User: The target is a type II toxin-antitoxin system HicA family toxin from Pseudomonadota.

Target sequence: MRYYLSTGKQDKNITAMRNNPRDWRIEQLESVAAHAGLKVRKNGGSLVVIQRDGCPLEVCVPARKPIKAVYVLQLLALIDWSPD

Starting antibody Fv, numbered sequentially along each chain: VH: EVQLQESGPSLVKPSQTLSLTCSVTGDSISSGIWSWIRKFPGNKLEYMGYIDDDDDTDYHPSLKSRISITRDTSKNQYYLQLNSVTTEDTATYYCARYPLYYWGQGTSVTVSS VL: DIVLTQSPATLSVTPGDSVSLSCRASQSISGWLHWYQQKSHESPRLLIKYASTLMSGIPSRFSGSGSGTDFTLSINSVETEDFGMYFCQQGKNVLLTFGGGTKLEIK

This is the structural model for those sequences.
């Protein structure tokens, strides 16, 4: 299990995800989510749930390899969300 | 600004294969998720499936046995192939980029003898 | 397989009326619900993303609400350019689905 990466690393990962949402691993999505202050939980080990307080969006990522690009784009939507 | 344009035949006979092309300008299809959607007579929309930048695809379950979505990044185009068409495949076909902010103008396809 | 049910199928109104269109999901889609308008001979136009976020350039008389399974598109004081088809679309699953549509027409 990797320890928390520096702020600069996760900001670079977010930029890279915007440019190419493929070939990311679930551990990388979890690290980016934690960096962005999102809540991450695992229900039963096969599904990772990512949520932001006050946001109606919830990202549910199956623990399959590779991570489908659509889930990376959903994570970015959650990171970019702001209240009206 | 991303622009998408569908092209292909407007008339296809039953049992034949429908082949459509989406030409993309203003962005590269080497990244992103690229979709096909169709609208039936009566204004029902159906998401047919997508291809992503890793050539991974997922298709509507009712189409999975006869649909193929492929791409050619050197031409900045992606394609729909629908085998064994019937009159129930008569529709307007759209290409669009996920999350469906950008749609082509659509191409009308009639399946008729 | 997430089914979206829109009601009513047709809504006949006079310009100036305020209306609400319903979209119900067969299972929770949290806030992954989008609303589209489609006028005759045009491609669908995205009005609202994430249940309630109004897209740039869309008039403020449009608004969206709901989360989970029940969603509403509201139009305050319908204008003549608002007549046409309205579709909801879920974006929770990898394979997207659309509602059956509501036709907004002049009374």
């Amino acid at each position: 299990m990797r320890y928390y990466l520096s702020t600069g690393k996760q900001d670079k990962n977010i930029t890279a995800m915007r440019n190419n949402p493929r070939d990311w691993r679930i551990e990388q999505l979890e690290s980016v989510a934690a960096h962005a202050g999102l809540k991450v939980r695992k229900n039963g080990g096969s599904l990772v749930v990512i949520q932001r307080d006050g946001c109606p969006l919830e990202v549910c990522v199956p623990a399959r390899k590779p991570i489908k690009a659509v889930y990376v784009l959903q994570l970015l939507a959650l990171i970019d969300w702001s209240p009206d | 600004e991303v622009q998408l344009q569908e092209s292909g035949p407007s008339l296809v006979k039953p049992s034949q294969t429908l082949s459509l092309t989406c030409s993309v300008t203003g962005d590269s299809i080497s990244s992103g998720i690229w979709s096909w959607i169709r609208k039936f007579p009566g204004n029902k929309l159906e998401y047919m499936g997508y291809i992503d930048d890793d050539d991974d695809t997922d298709y509507h379950p009712s189409l999975k046995s006869r649909i193929s979505i492929t791409r050619d990044t050197s031409k900045n185009q992606y394609y729909l192939q629908l085998n064994s068409v019937t009159t129930e495949d008569t529709a307007t076909y759209y290409c669009a980029r996920y999350p469906l902010y950008y749609w082509g103008q659509g191409t009308s396809v009639t399946v008729s003898s | 397989d997430i089914v979206l049910t829109q009601s009513p199928a047709t809504l006949s109104v006079t310009p100036g009326d305020s209306v609400s269109l319903s979209c119900r999901a067969s299972q929770s889609i949290s806030g992954w619900l989008h609303w589209y308008q489609q006028k005759s001979h045009e491609s669908p136009r995205l009005l609202i993303k994430y249940a309630s976020t109004l897209m740039s350039g869309i008039p403020s008389r449009f608004s969206g609400s709901g989360s989970g399974t029940d969603f509403t598109l509201s139009i305050n004081s319908v204008e003549t350019e608002d007549f046409g088809m309205y579709f909801c679309q879920q974006g929770k699953n990898v394979l997207l689905t659309f509602g059956g549509g509501t036709k907004l027409e002049i009374k």

Reply: All structures and outcomes here are computational predictions, not measurements.

User: With VH D54N and VL T53K, is binding tightened or loosened?

Reply: Tightened, the predictions suggest. VH Asn54 still rests against target Arg22, giving up a salt bridge but removing a negative charge near target Asp23. VL Lys53, unlike the threonine, reaches the target's tail, meeting Trp81, the Ser82 backbone and the oppositely charged Asp84. Either swap may be responsible, and both enter the baseline.

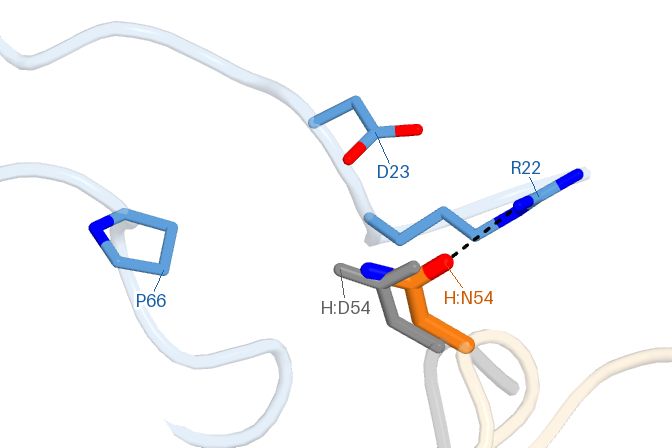
VH D54N, with the old side chain gray, the new one orange, and target Arg22, Asp23 and Pro66 blue. In every panel, a dashed line is a polar contact in that particular model; the description keeps to bonds found in a majority of the models.

User: Are VL W32Y and VL V94I likely to harm binding?

Reply: Yes, the predicted harm is large. VL Trp32 covers target Leu57 to Val59, Gln74 and Ala77, while VL Val94 meets target Lys68, Val70 and Tyr71. The variant cannot be placed reliably, so blaming the smaller ring is only a guess.

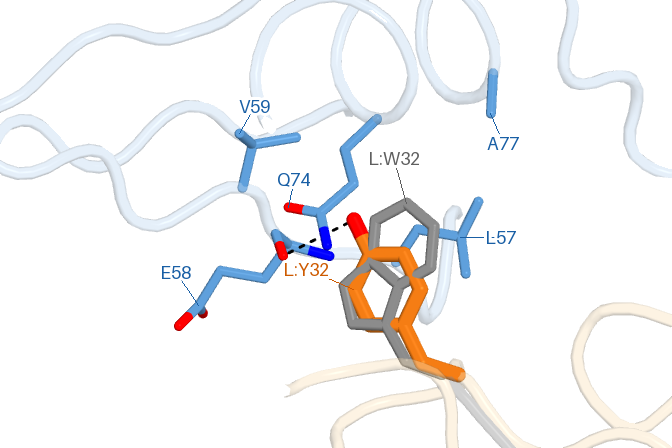
VL W32Y with target Leu57, Glu58, Val59, Gln74 and Ala77.

User: Do VH D58N and VL G91L weaken the interaction?

Reply: No, the modelled interaction is essentially unaffected, and the baseline stays. VH Asn58 loses the salt bridge to target Lys68, while VH Tyr50 gains contact with target Val70. VL Leu91 keeps glycine's hydrogen bond to target Gln74, which needs only the backbone.

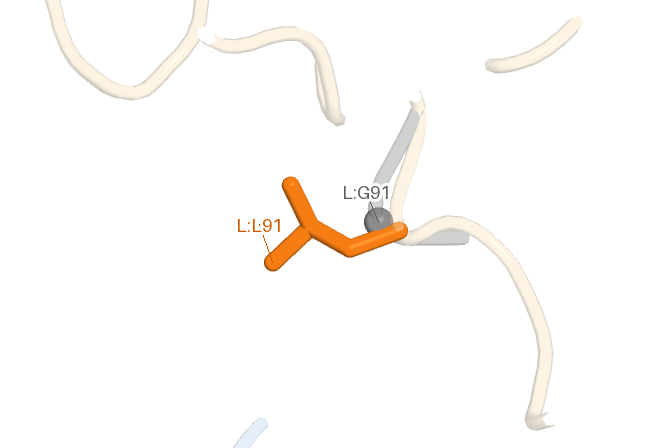
VL G91L, with no target residue near enough to draw.

User: Do VH N54K, VL G31Y and VL V94Q tighten or loosen binding?

Reply: They are predicted to loosen it greatly. The old residues meet target Arg22, the Pro56 backbone and the Val70 patch, respectively. No dependable complex emerges, so the cause stays open.

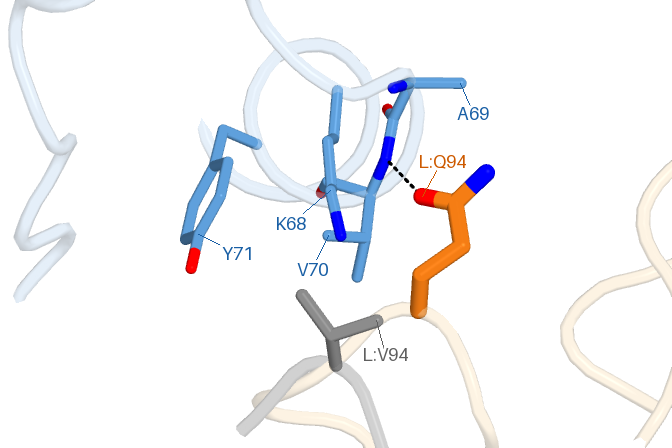
VL V94Q with target Lys68, Ala69, Val70 and Tyr71.

User: Are VL G31A and VL V94P likely to be harmful?

Reply: No, they are predicted to help, and both join the baseline. VL Ala31 nestles against target Pro56, where glycine made a backbone hydrogen bond. VL Pro94 keeps valine's contacts, though VL Trp32 loses its packing against target Glu58. Both swaps restrict the backbone, which may steady the loops.

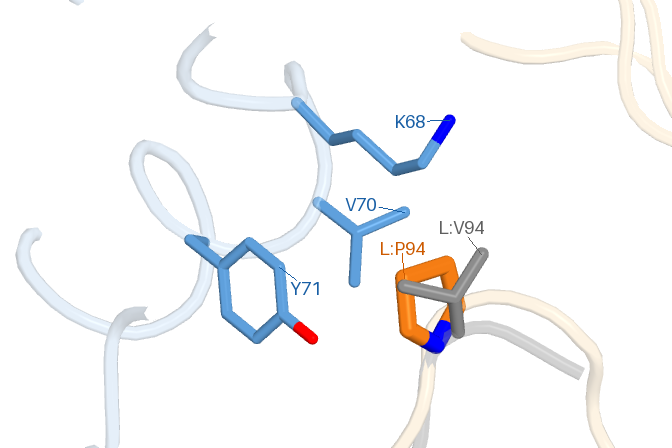
VL V94P with target Lys68, Val70 and Tyr71.

User: Do VH Y98W and VL W32T weaken the interaction?

Reply: Yes, severely, as modelled. VH Trp98 still covers target Val70 and Leu73. VL Thr32, however, only grazes target Leu57, losing tryptophan's contact with Gln74 and its hydrogen bond to the Glu58 backbone. The missing ring is the likelier cause.

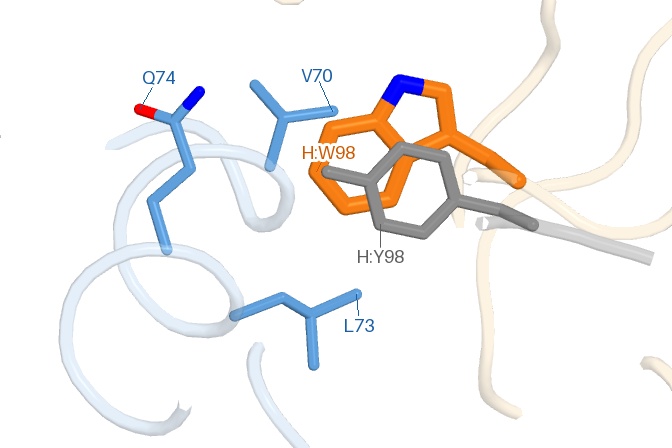
VH Y98W with target Val70, Leu73 and Gln74.

User: With VH D56Y, VL S30Y and VL K53Y, is binding tighter or looser?

Reply: Much looser, by prediction. VH Tyr56 trades a salt bridge with target Arg22 for contact with Lys68. VL Tyr30 still bonds to target Glu58, and VL Tyr53 keeps target Trp81 and Ser82. Losing two charges may matter, but the contacts hardly explain so large a drop.

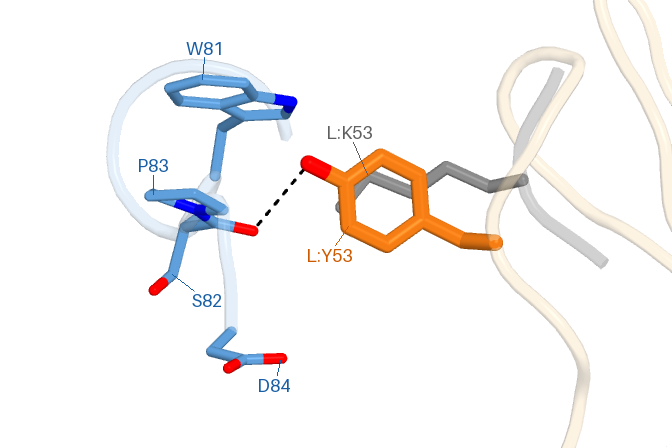
VL K53Y with target Trp81, Ser82, Pro83 and Asp84.

User: Are VH Y98E and VL G91I likely to hurt binding?

Reply: Yes, harm is expected. VH Glu98 lets go of target Val70 and Leu73, as does VH Ile33, while VL Ile91 retains the backbone bond to target Gln74. A carboxylate probably suits those two hydrophobic residues poorly.

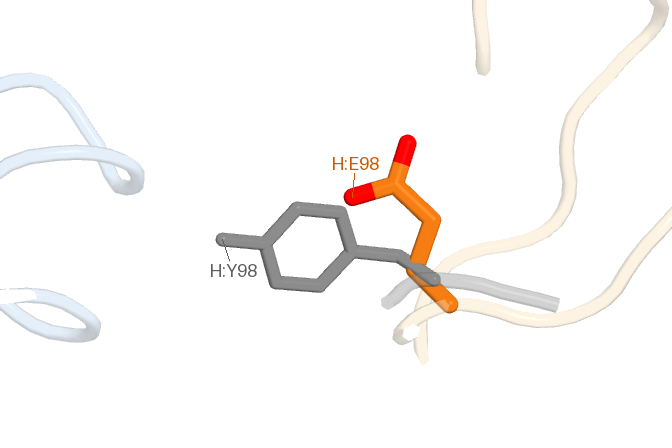
VH Y98E, with the old binder laid onto the new pose and no target residue near enough to draw.

User: Do VH Y50R and VH D56N weaken the interaction?

Reply: Yes, the computed interaction weakens. VH Tyr50 brushes target Lys68 and VH Asp56 pairs with target Arg22, but neither replacement holds a steady contact. A more positive loop may be unwelcome beside these basic residues.

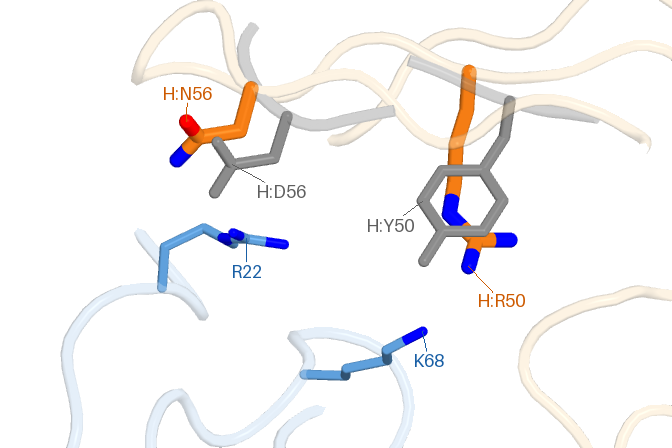
VH Y50R and VH D56N with target Arg22 and Lys68.

User: Do VH D52G, VH D58F and VH Y98L tighten or loosen binding?

Reply: Predicted binding loosens sharply. VH Gly52 drops faint contacts with target Arg22 and Ala69, and VH Phe58 loses the bridge to target Lys68. VH Leu98 keeps target Leu73 but not Val70, and VH Ile33 loses both. Thinner hydrophobic cover plausibly contributes.

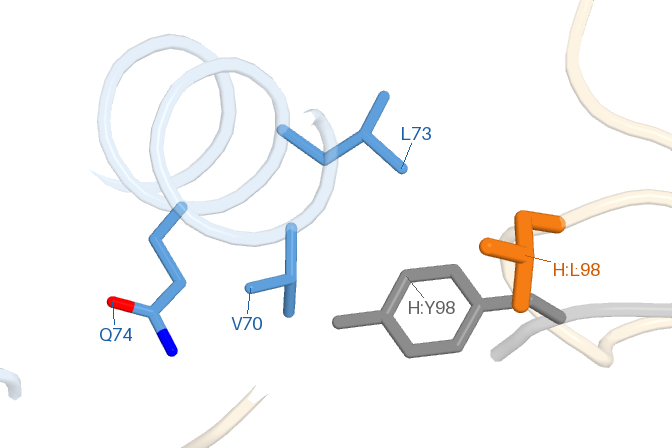
VH Y98L with target Val70, Leu73 and Gln74.

User: Are VH D53G, VH D56I and VH Y98R likely to be harmful?

Reply: No, they are computed to be about neutral, so the baseline holds. VH Gly53 makes a backbone bond to target Arg22, while VH Ile56 exchanges its Arg22 salt bridge for contact with target Pro66. VH Arg98 loses target Leu73 but keeps Val70, perhaps through its long hydrocarbon stem.

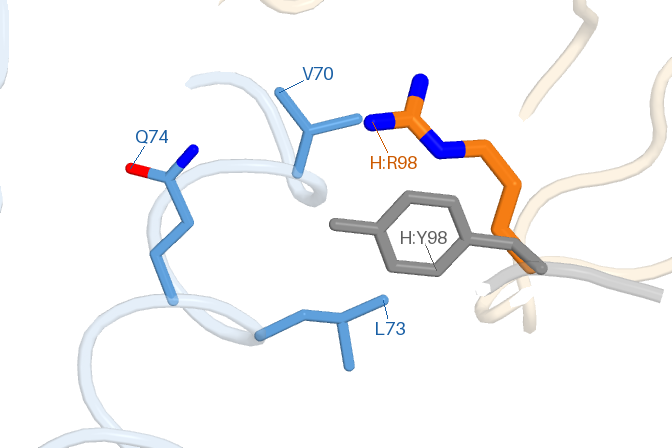
VH Y98R with target Val70, Leu73 and Gln74.

User: Do VH N54R and VL K92I weaken the interaction?

Reply: Yes, that is the prediction. VH Arg54 keeps target Arg22 and adds a salt bridge to Asp23, and VL Ile92 preserves the backbone bond to target Gln74. VL Pro94 slips off target Lys68, but the contacts offer no clear explanation.

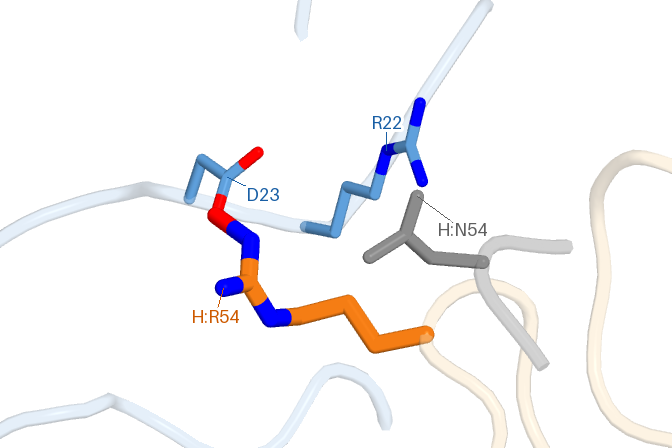
VH N54R with target Arg22 and Asp23.

User: With VH D58E and VL Y50F, is binding tightened or loosened?

Reply: Seemingly neither, as modelled, and neither swap is kept. VH Glu58 preserves the bridge to target Lys68. VL Phe50 lies against target Leu57 as tyrosine does, suggesting the hydroxyl adds little.

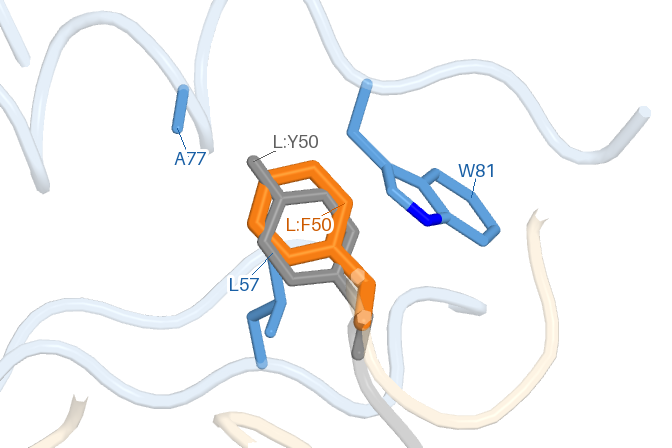
VL Y50F with target Leu57, Ala77 and Trp81.

User: Are VL S30K and VL Y50L likely to harm binding?

Reply: Yes, this variant is predicted to bind less well. VL Lys30 touches target Glu58 without serine's hydrogen bond to its backbone. VL Leu50 still meets target Leu57, but lacks a flat ring. Either loss could matter.

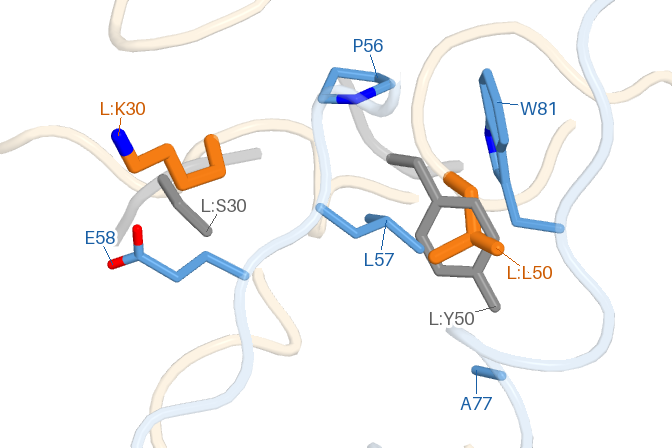
VL S30K and VL Y50L with target Pro56, Leu57, Glu58, Ala77 and Trp81.

User: Do VH D53L, VL W32I and VL P94Y weaken the interaction?

Reply: Yes, the predicted weakening is large. VH Asp53 only skims target Asn19 to Arg22, whereas VL Trp32 and VL Pro94 sit against the target's Leu57 and Val70 patches. The new contacts are too uncertain to read, but every variant replacing VL Trp32 so far fares very badly.

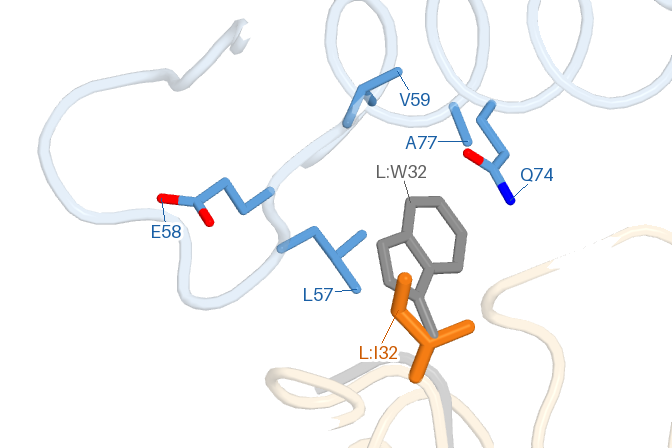
VL W32I, laid onto the earlier design's pose, with target Leu57, Glu58, Val59, Gln74 and Ala77.

User: With VH I33F, VH D53E and VH D58E, is binding tighter or looser?

Reply: Looser, by the look of the prediction. VH Glu53 gains a salt bridge to target Arg22, and VH Glu58 keeps the one to target Lys68. VH Phe33 retains target Ala69 and Leu73 but loses Val70, which may outweigh the added bridge.

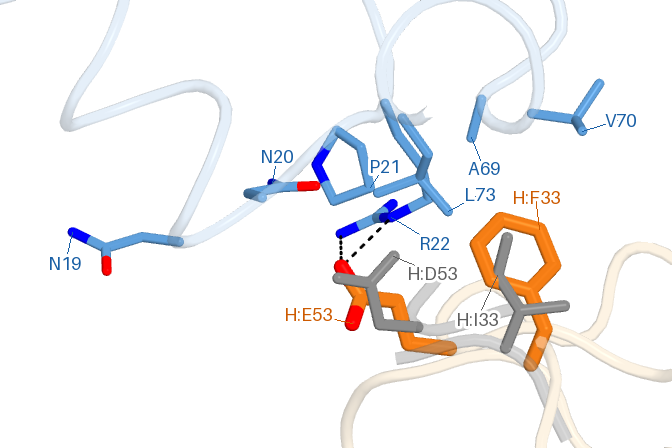
VH I33F and VH D53E with target Asn19 to Arg22, Ala69, Val70 and Leu73.

User: Are VH Y50M, VH D53P and VL P94E likely to be harmful?

Reply: No, a benefit is predicted, and all three enter the baseline. Glancing contacts give way to packing, with VH Met50 on target Val70 and VH Pro53 on target Pro21 and Arg22. VL Glu94 gives up target Lys68 and Val70 but stays against Tyr71, adding a hydrogen bond. Better nonpolar fit may help, though no swap is isolated.

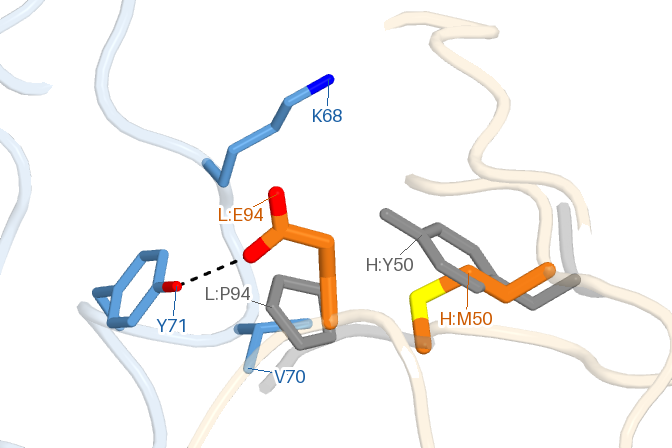
VL P94E and VH Y50M with target Lys68, Val70 and Tyr71.

User: Which design is best overall?

Reply: This baseline, predicted to bind far better than the start. It carries VH Y50M, D53P and D54N, plus VL G31A, T53K and V94E.

Final sequence: VH: EVQLQESGPSLVKPSQTLSLTCSVTGDSISSGIWSWIRKFPGNKLEYMGMIDPNDDTDYHPSLKSRISITRDTSKNQYYLQLNSVTTEDTATYYCARYPLYYWGQGTSVTVSS VL: DIVLTQSPATLSVTPGDSVSLSCRASQSISAWLHWYQQKSHESPRLLIKYASKLMSGIPSRFSGSGSGTDFTLSINSVETEDFGMYFCQQGKNELLTFGGGTKLEIK

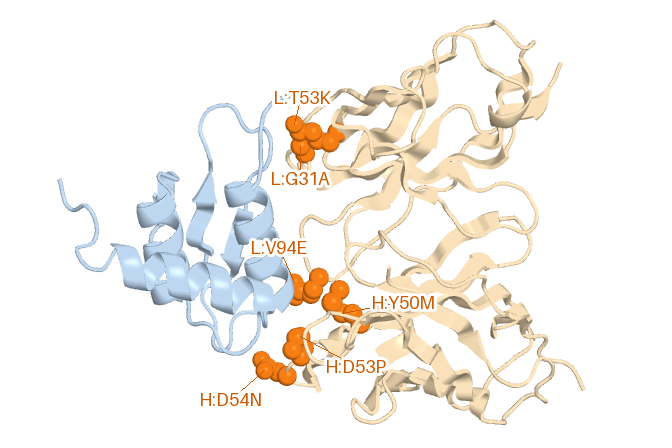
The final complex, with the target pale blue, the binder pale orange and side chains differing from the start as orange spheres.

User: What does this target want from a binder?

Reply: Because the swaps come in groups, single-position preferences are inferences. The predictions favor hydrophobic cover on the target helix at Ala69, Val70 and Leu73, supplied by VH Ile33, Met50 and Tyr98. Around target Pro56 to Glu58, they favor the broad ring of VL Trp32, an aromatic at VL 50, and small VL Ser30 and Ala31 bonding to the target backbone.

At the edges, they favor VL Lys53 by target Trp81 and Asp84, VL Glu94 bonding to target Tyr71, and uncharged VH Pro53 and Asn54 by target Arg22. An acid at VH 58 pairs with target Lys68 but may be dispensable, and VL 91 and 92 hold target Gln74 through their backbones.

They argue against shrinking VL Trp32, uncovering target Val70, or adding positive charge at VH 50 or 54, even when a new salt bridge appears.